Biochemist: The surface our helical minibinder covers is a patch of strands and loops on a phage portal protein from Bacillota.

The target sequence: MDIFLSINNREQVIQLPVVPSEFRIPNPQNHETFTTINQGDIRLIGKRGLQTITIDSFFPSKDYPFLRSRQYWGWEYVDIIQSWIDREVPIRLIITNTPINMAVTIDDFEYGPRDGSGDVYYTLPLTEFKFIELKSRGV

The starting binder: EDELDEFDDDELFDAFLEFAAEAAEDGDGSDEEAEELDRLLTQVLTNPGLSVAEIFRQFRPTSPWFDRLVERVVERVRRKRRA

Folding the sequences together gives this model.
């Protein structure tokens, strides 16, 4: 299982280097598909809230044997994610070997050191973003 | 088979991601097929400089499963174009 974030399809893709040991995939109500109003079929959208997934982990500043990606280090991840936030568009969250593939918004990206290791700890709260019948491919 | 070159890479990418998410949700298929799909998805995500079509051609399973995957992805792209 790996966690990927991307912007504008595959314009830029990052793989989270440390998969959280306590990562829990939300299991909301079984309303995983909705027909939008623009397709002429209206369903009970009041039963299902938007999915939220909070990732609490760190960006390593040094090599560890458990790293899933060594493409970037420490603050470089922060710079990338902040640049995505500054673009003010949804990003895509993909968790392999799960049904998670969705557009999300970044709510409150928090980061900083917690120990003397130089690793950058972060909390990344992601909320599902739903397009209304757009022929856009922005996510 | 070579139809992959006829489609925009972003269309193939989106259709492949939707297929992969549906396959993971439904849980149909063998554990071996799920592992192959996960490897293929990882190749697509880690190689954004290669088109989905190029990656599919380099991924050479010896089973009919891959042929069905390609058909399903292409079919999904065609449905989206008509919508």
């Amino acid at each position: 299982m790996d966690i990927f974030l991307s912007i504008n399809n595959r314009e830029q893709v990052i793989q989270l280097p440390v998969v959280p040991s306590e990562f829990r995939i939300p299991n909301p109500q079984n309303h995983e598909t909705f027909t939008t109003i623009n397709q002429g079929d209206i369903r009970l959208i009041g039963k299902r809230g938007l999915q939220t997934i909070t990732i609490d982990s760190f960006f390593p500043s040094k090599d560890y044997p458990f790293l899933r990606s060594r493409q970037y280090w420490g603050w470089e991840y922060v710079d990338i994610i902040q640049s995505w936030i500054d673009r003010e568009v949804p990003i895509r969250l993909i968790i392999t070997n799960t049904p998670i593939n969705m557009a999300v918004t970044i709510d409150d990206f928090e980061y900083g050191p917690r120990d003397g290791s130089g690793d950058v700890y972060y909390t990344l709260p992601l909320t599902e973003f739903k397009f209304i019948e757009l022929k856009s491919r922005g996510v | 088979e070579d139809e992959l070159d006829e489609f925009d890479d972003d269309e193939l990418f989106d259709a492949f991601l939707e297929f992969a998410a549906e396959a993971a949700e439904d849980g149909d298929g063998s554990d071996e097929e799920a592992e192959e799909l996960d490897r293929l998805l990882t190749q697509v995500l880690t190689n954004p400089g290669l088109s989905v079509a190029e990656i599919f051609r380099q991924f050479r399973p010896t089973s009919p499963w891959f042929d069905r995957l390609v058909e399903r992805v292409v079919e999904r792209v065609r449905r989206k174009r008509r919508a």

What lies against what?

Structural biologist: Binder helices 1 and 2 lie across target F4, I94 and the T96–P99 loop, while several binder residues gather around target N9 and R10. All structures and binding effects here are predictions from modeling, not measurements.

Biochemist: Binder D9 forms a salt bridge with target R10, D10 hydrogen-bonds to N9, E25 rests on P99, and S51 grazes R10. Would D9E+D10K+E25D+S51K improve binding?

Structural biologist: Probably not; it looks far worse. No reliable pose emerges, so I cannot single out an edit.

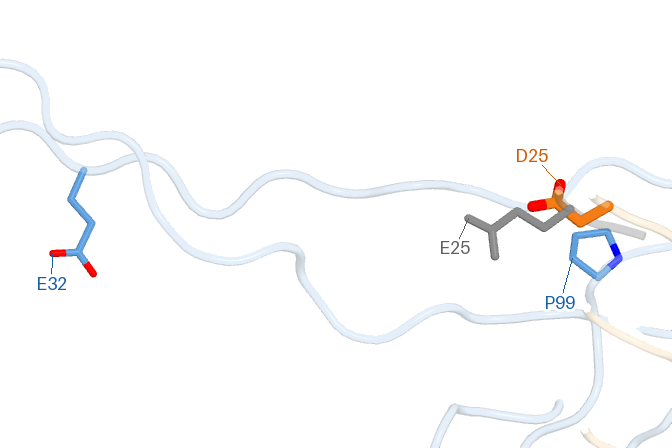
E25D near target E32 and P99, with the old side chain gray, the new one orange and target residues blue. Here and below, any dashes link polar atoms that lie close in one sampled model; the text follows the consensus of the predictions, so the two can differ.

Biochemist: What is your verdict on D9S+D38N? D9 pairs with target R10, and D38 hydrogen-bonds to target T96.

Structural biologist: Unfavorable; predicted binding falls, and the placement is uncertain. Serine cannot form the salt bridge, but D38N may contribute too.

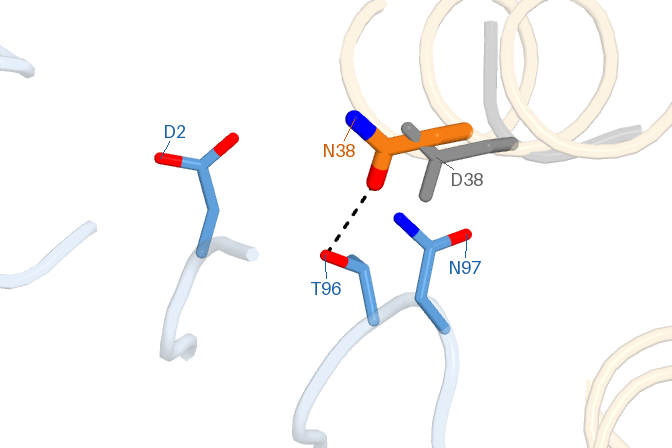
D38N near target D2, T96 and N97.

Biochemist: Binder L45 sits against target F4 and I94. What effect do you expect from L45W?

Structural biologist: It is expected to weaken binding sharply. The model finds no convincing pose; tryptophan is probably too bulky for this hydrophobic spot.

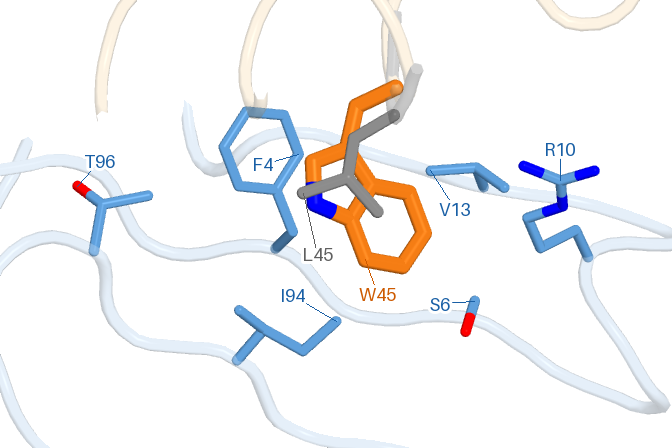
L45W amid target F4, S6, R10, V13, I94 and T96.

Biochemist: Would D9E+V52T help? D9 has its salt bridge to target R10, which V52 only brushes.

Structural biologist: Probably not; it looks worse, with no dependable pose. Glutamate keeps the charge, so its extra length may matter, or else the more polar threonine does.

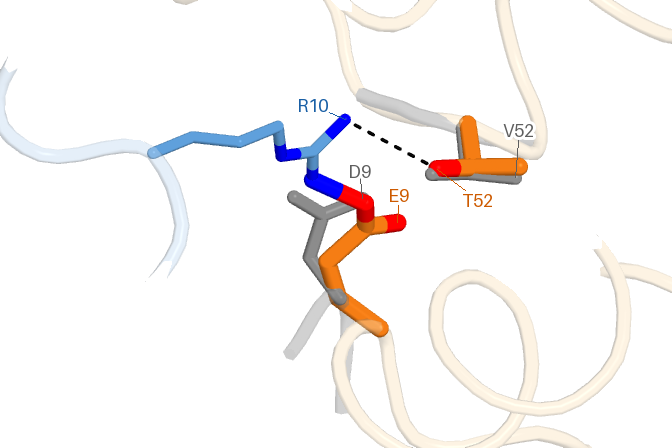
D9E+V52T beside target R10.

Biochemist: Binder A24 touches target T98 and P99. How do you judge A24W?

Structural biologist: Neutral; predicted binding is about flat. The ring also reaches target N97, but binder D14 loses its salt bridge with target R92, perhaps canceling the gain.

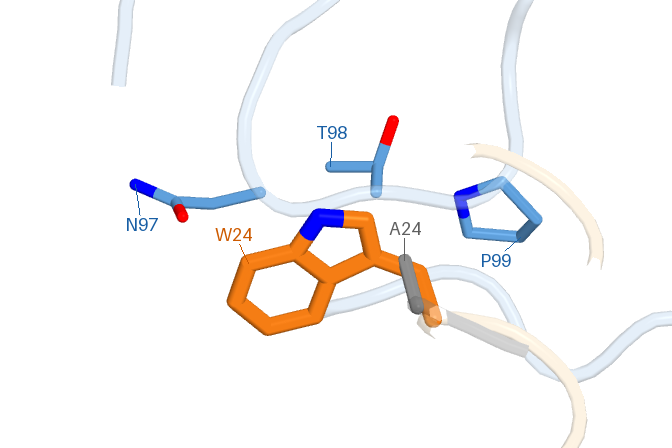
A24W beside target N97, T98 and P99.

Biochemist: What do you expect of E11Q+F13W+E25R+A83Q? F13 lies on target N9 and R10, E25 on P99, and the other two have no stable contact.

Structural biologist: Little change is expected. W13 keeps both partners, while R25, Q11 and Q83 hold nothing steadily. The D14 bridge goes, as does packing of binder D10 on target N9 and L17 on N101. A larger aromatic at 13 seems tolerated.

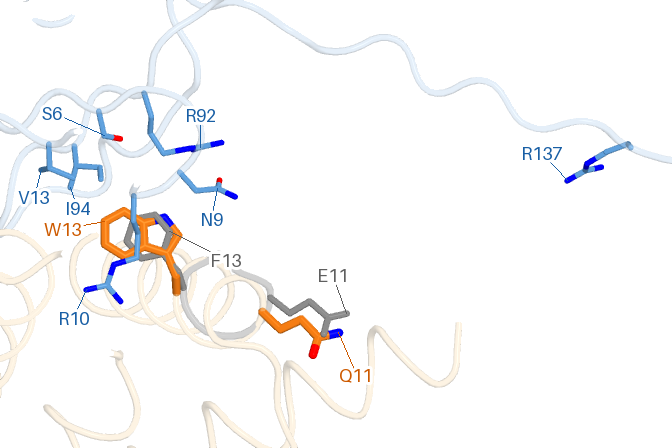
F13W+E11Q with target S6, N9, R10, V13, R92, I94 and R137.

Biochemist: Would F13Q, replacing that ring against target N9 and R10, make a better binder?

Structural biologist: Probably not; it looks worse and cannot be placed with confidence. Glutamine presumably lacks the broad packing face of a ring.

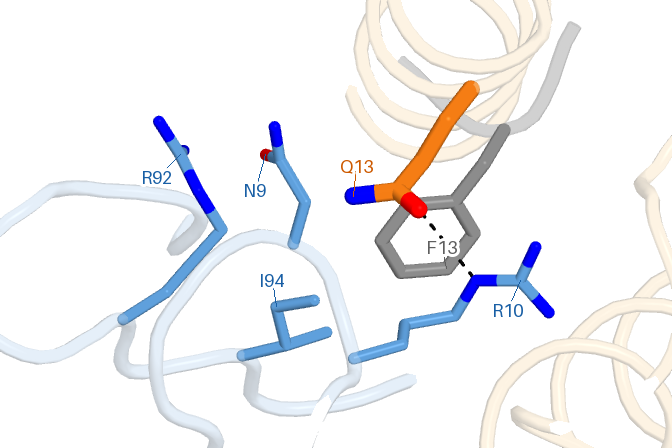
F13Q near target N9, R10, R92 and I94.

Biochemist: Binder L50 makes a backbone hydrogen bond to target R10, and V52 skims the same residue. Your verdict on L50D+V52Q?

Structural biologist: Unfavorable; modeled binding drops and the pose is unresolved. Losing two hydrophobic side chains might unsettle the binder's loop and the start of helix 3.

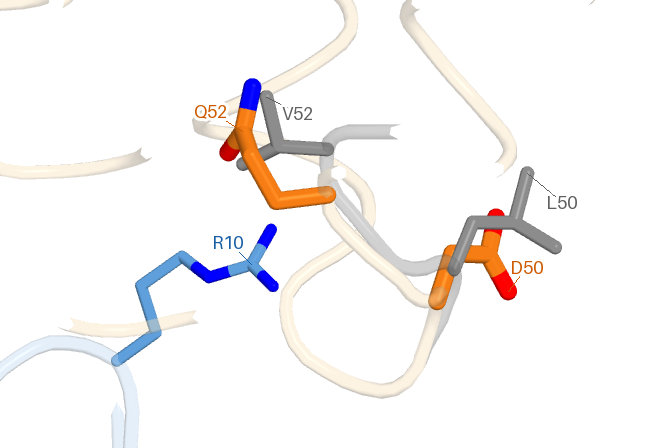
L50D+V52Q beside target R10.

Biochemist: The incumbent is still the starting design, with A24 on target T98 and P99, and T46 on F4. What should A24W+T46R do?

Structural biologist: It is expected to enhance binding, and becomes the incumbent. W24 again adds target N97. R46 keeps F4 and hydrogen-bonds to Q15, and binder P48 now meets target V13. Since A24W alone looks neutral, arginine's long reach probably makes the difference, at least alongside W24.

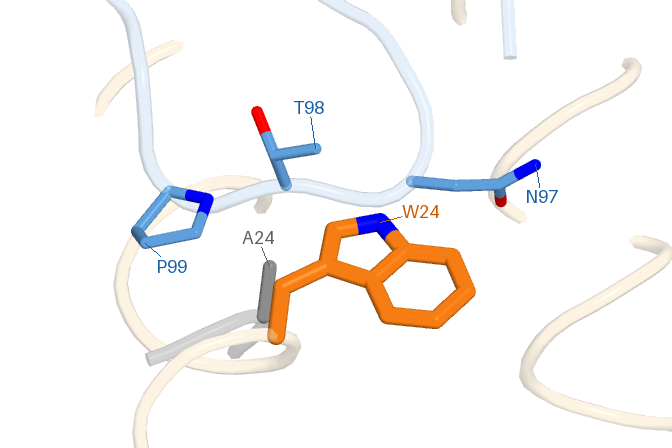
A24W against target N97, T98 and P99.

Biochemist: In this incumbent, E25 hardly reaches target P99. Would E25R improve it?

Structural biologist: Probably, yes, so it carries forward. R25 lies against P99, while W24 trades that proline for T96 and a hydrogen bond to N97; R46 leaves F4. Arginine's long stem may cover the proline and let the tryptophan settle. It makes no such contact in the earlier candidate lacking W24, so context seems to matter.

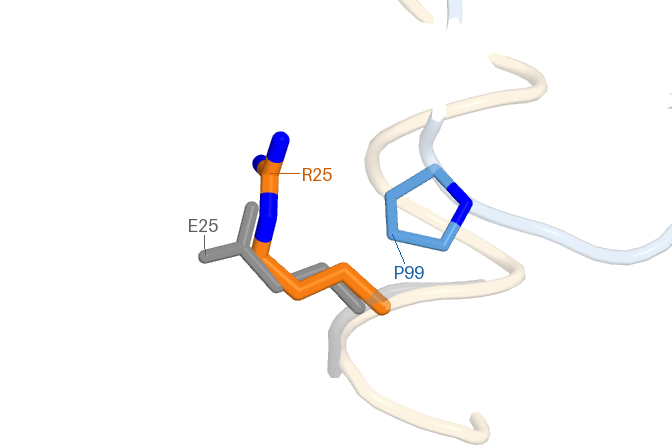
E25R beside target P99.

Biochemist: How do you rate R25N+A34M? R25 covers target P99, and A34 is at the fringe of target N97.

Structural biologist: Unfavorable; predicted binding declines. N25 only grazes P99, and M34 finds no steady partner. W24 returns to P99, losing T96 and its N97 bond; D38's bond to N97 shifts to the target backbone, and R46 regains F4. This largely undoes the previous rearrangement, suggesting asparagine is too short, though methionine may share the blame.

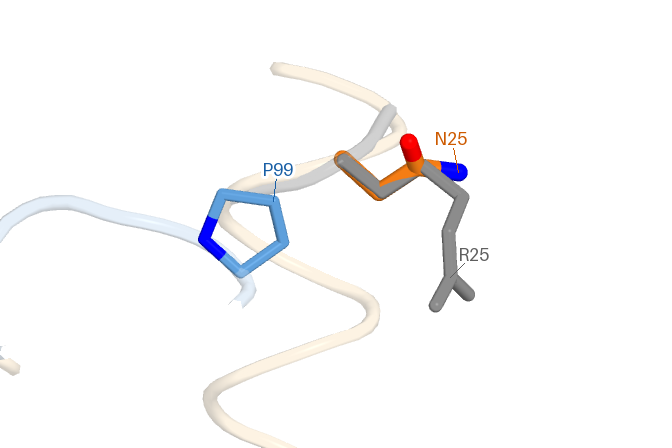
R25N near target P99, with the old binder laid onto the new pose.

Biochemist: F13 still lies on target N9 and R10, with V52 just brushing R10. What is the expected effect of F13Q+V52I?

Structural biologist: A large predicted loss. Q13 touches and hydrogen-bonds to R10 but gives up N9, and I52 stays marginal. Binder L41 gains target T96, yet L17 loses N101, W24 loses T96, and D38 loses its N97 bond. As with F13Q alone, a polar side chain seems a poor substitute for the ring.

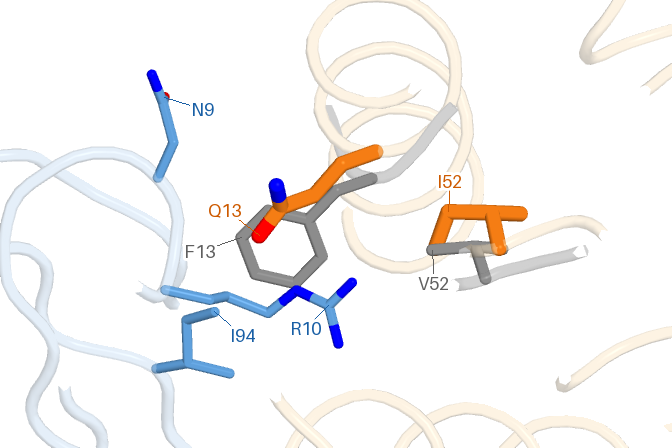
F13Q+V52I near target N9, R10 and I94.

Biochemist: Binder A21 rests on target P99. Would A21S be better?

Structural biologist: Probably, yes; it is the new incumbent. Serine keeps the packing and adds a hydrogen bond to the P99 backbone, likely because it supplies a donor with little extra bulk.

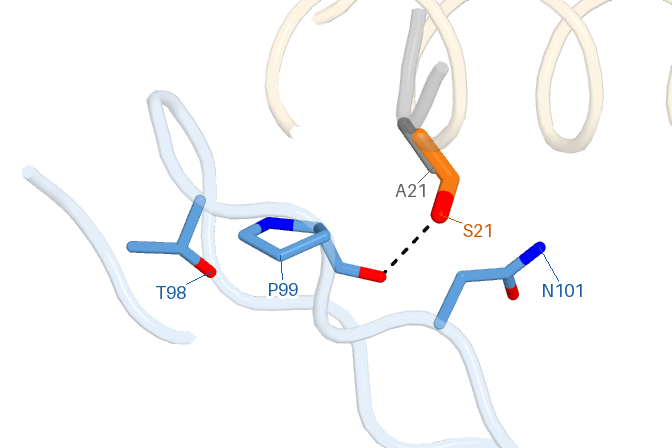
A21S near target T98, P99 and N101.

Biochemist: Binder D14 now has no stable target contact. Your verdict on D14E?

Structural biologist: Strongly unfavorable; predicted binding drops steeply, and no trustworthy pose remains. The contacts do not explain why.

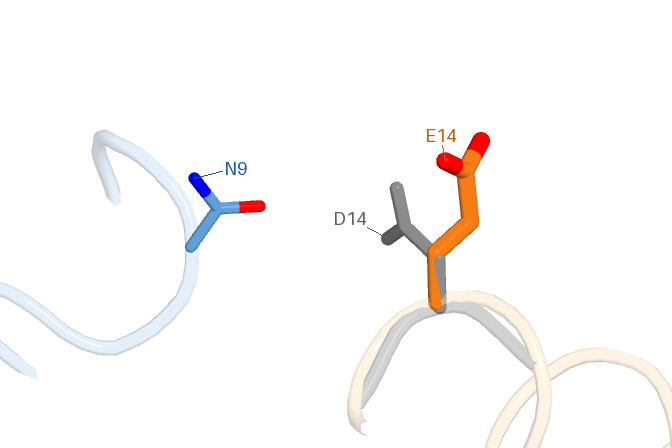
D14E near target N9, with the variant laid onto the earlier design's pose.

Biochemist: With D14 unengaged and A34 barely reaching target N97, what do you expect from D14R+A34Q?

Structural biologist: It is expected to strengthen binding, and both edits stay. R14 hydrogen-bonds to target N9, while Q34 remains peripheral. That bond is a plausible reason, but neither edit is seen alone.

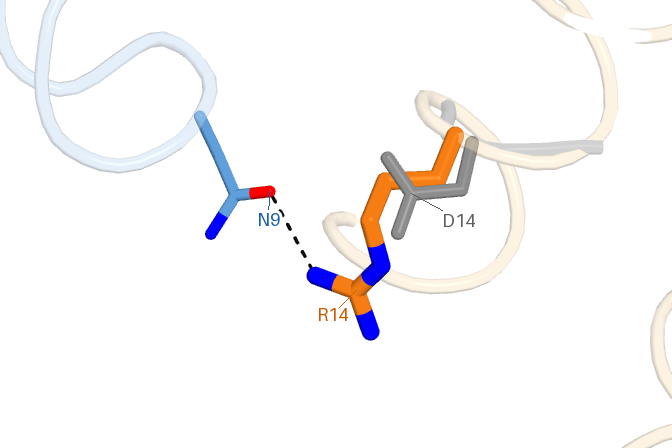
D14R beside target N9.

Biochemist: Would E18D+Q43H+L50E+W65F improve the binder? E18 grazes target N101, L50 bonds through its backbone to R10, and Q43 and W65 have no lasting target contact.

Structural biologist: Probably, yes, and it takes over as incumbent. The contacts at all four positions are essentially unchanged, leaving the gain unexplained. E50 keeps the backbone bond, so leucine is apparently dispensable there.

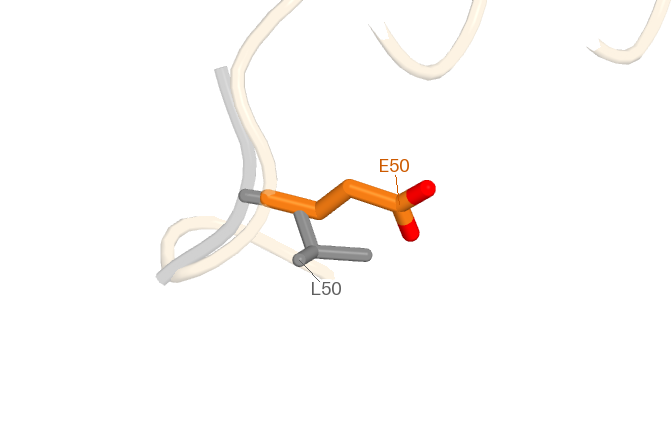
L50E, with no target residue close enough to be drawn.

Biochemist: Which design is best overall?

Structural biologist: That candidate, carrying D14R+E18D+A21S+W24's edit A24W+E25R+A34Q+Q43H+T46R+L50E+W65F. It is predicted to bind far better than the start, with a confidently modeled interface.

Its sequence: EDELDEFDDDELFRAFLDFASEAWRDGDGSDEEQEELDRLLTHVLRNPGESVAEIFRQFRPTSPFFDRLVERVVERVRRKRRA

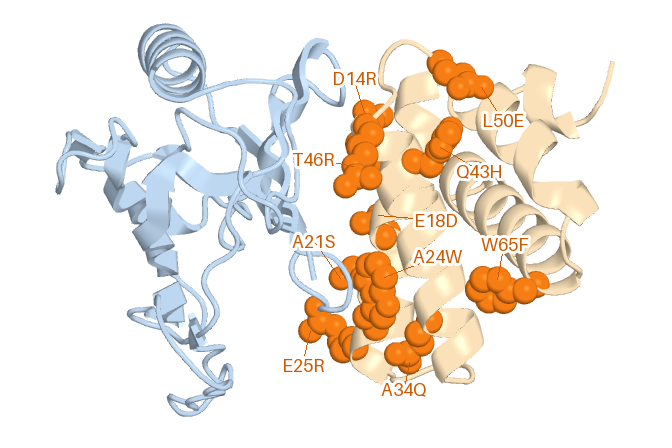
The final complex, with the target pale blue, the binder pale orange and side chains that differ from the start as orange spheres.

Biochemist: So what does this target want from a binder?

Structural biologist: The predictions favor surrounding target R10 with D9's salt bridge, an aromatic at 13, and backbone hydrogen bonds from V44, N47 and E50. Beside it, binder D10 and R14 bond to target N9. On the strands, they favor leucines at 17 and 45 against target I94, and a long donor, R46, reaching target Q15. Along the target's T96–P99 loop, they favor a small donor at 21, tryptophan at 24 together with arginine at 25, and D38 bonding to N97.

They disfavor tryptophan at 45, glutamine at 13 and glutamate at 14. Replacing D9 or shortening R25 also looks risky, although those edits only appear in combination with others.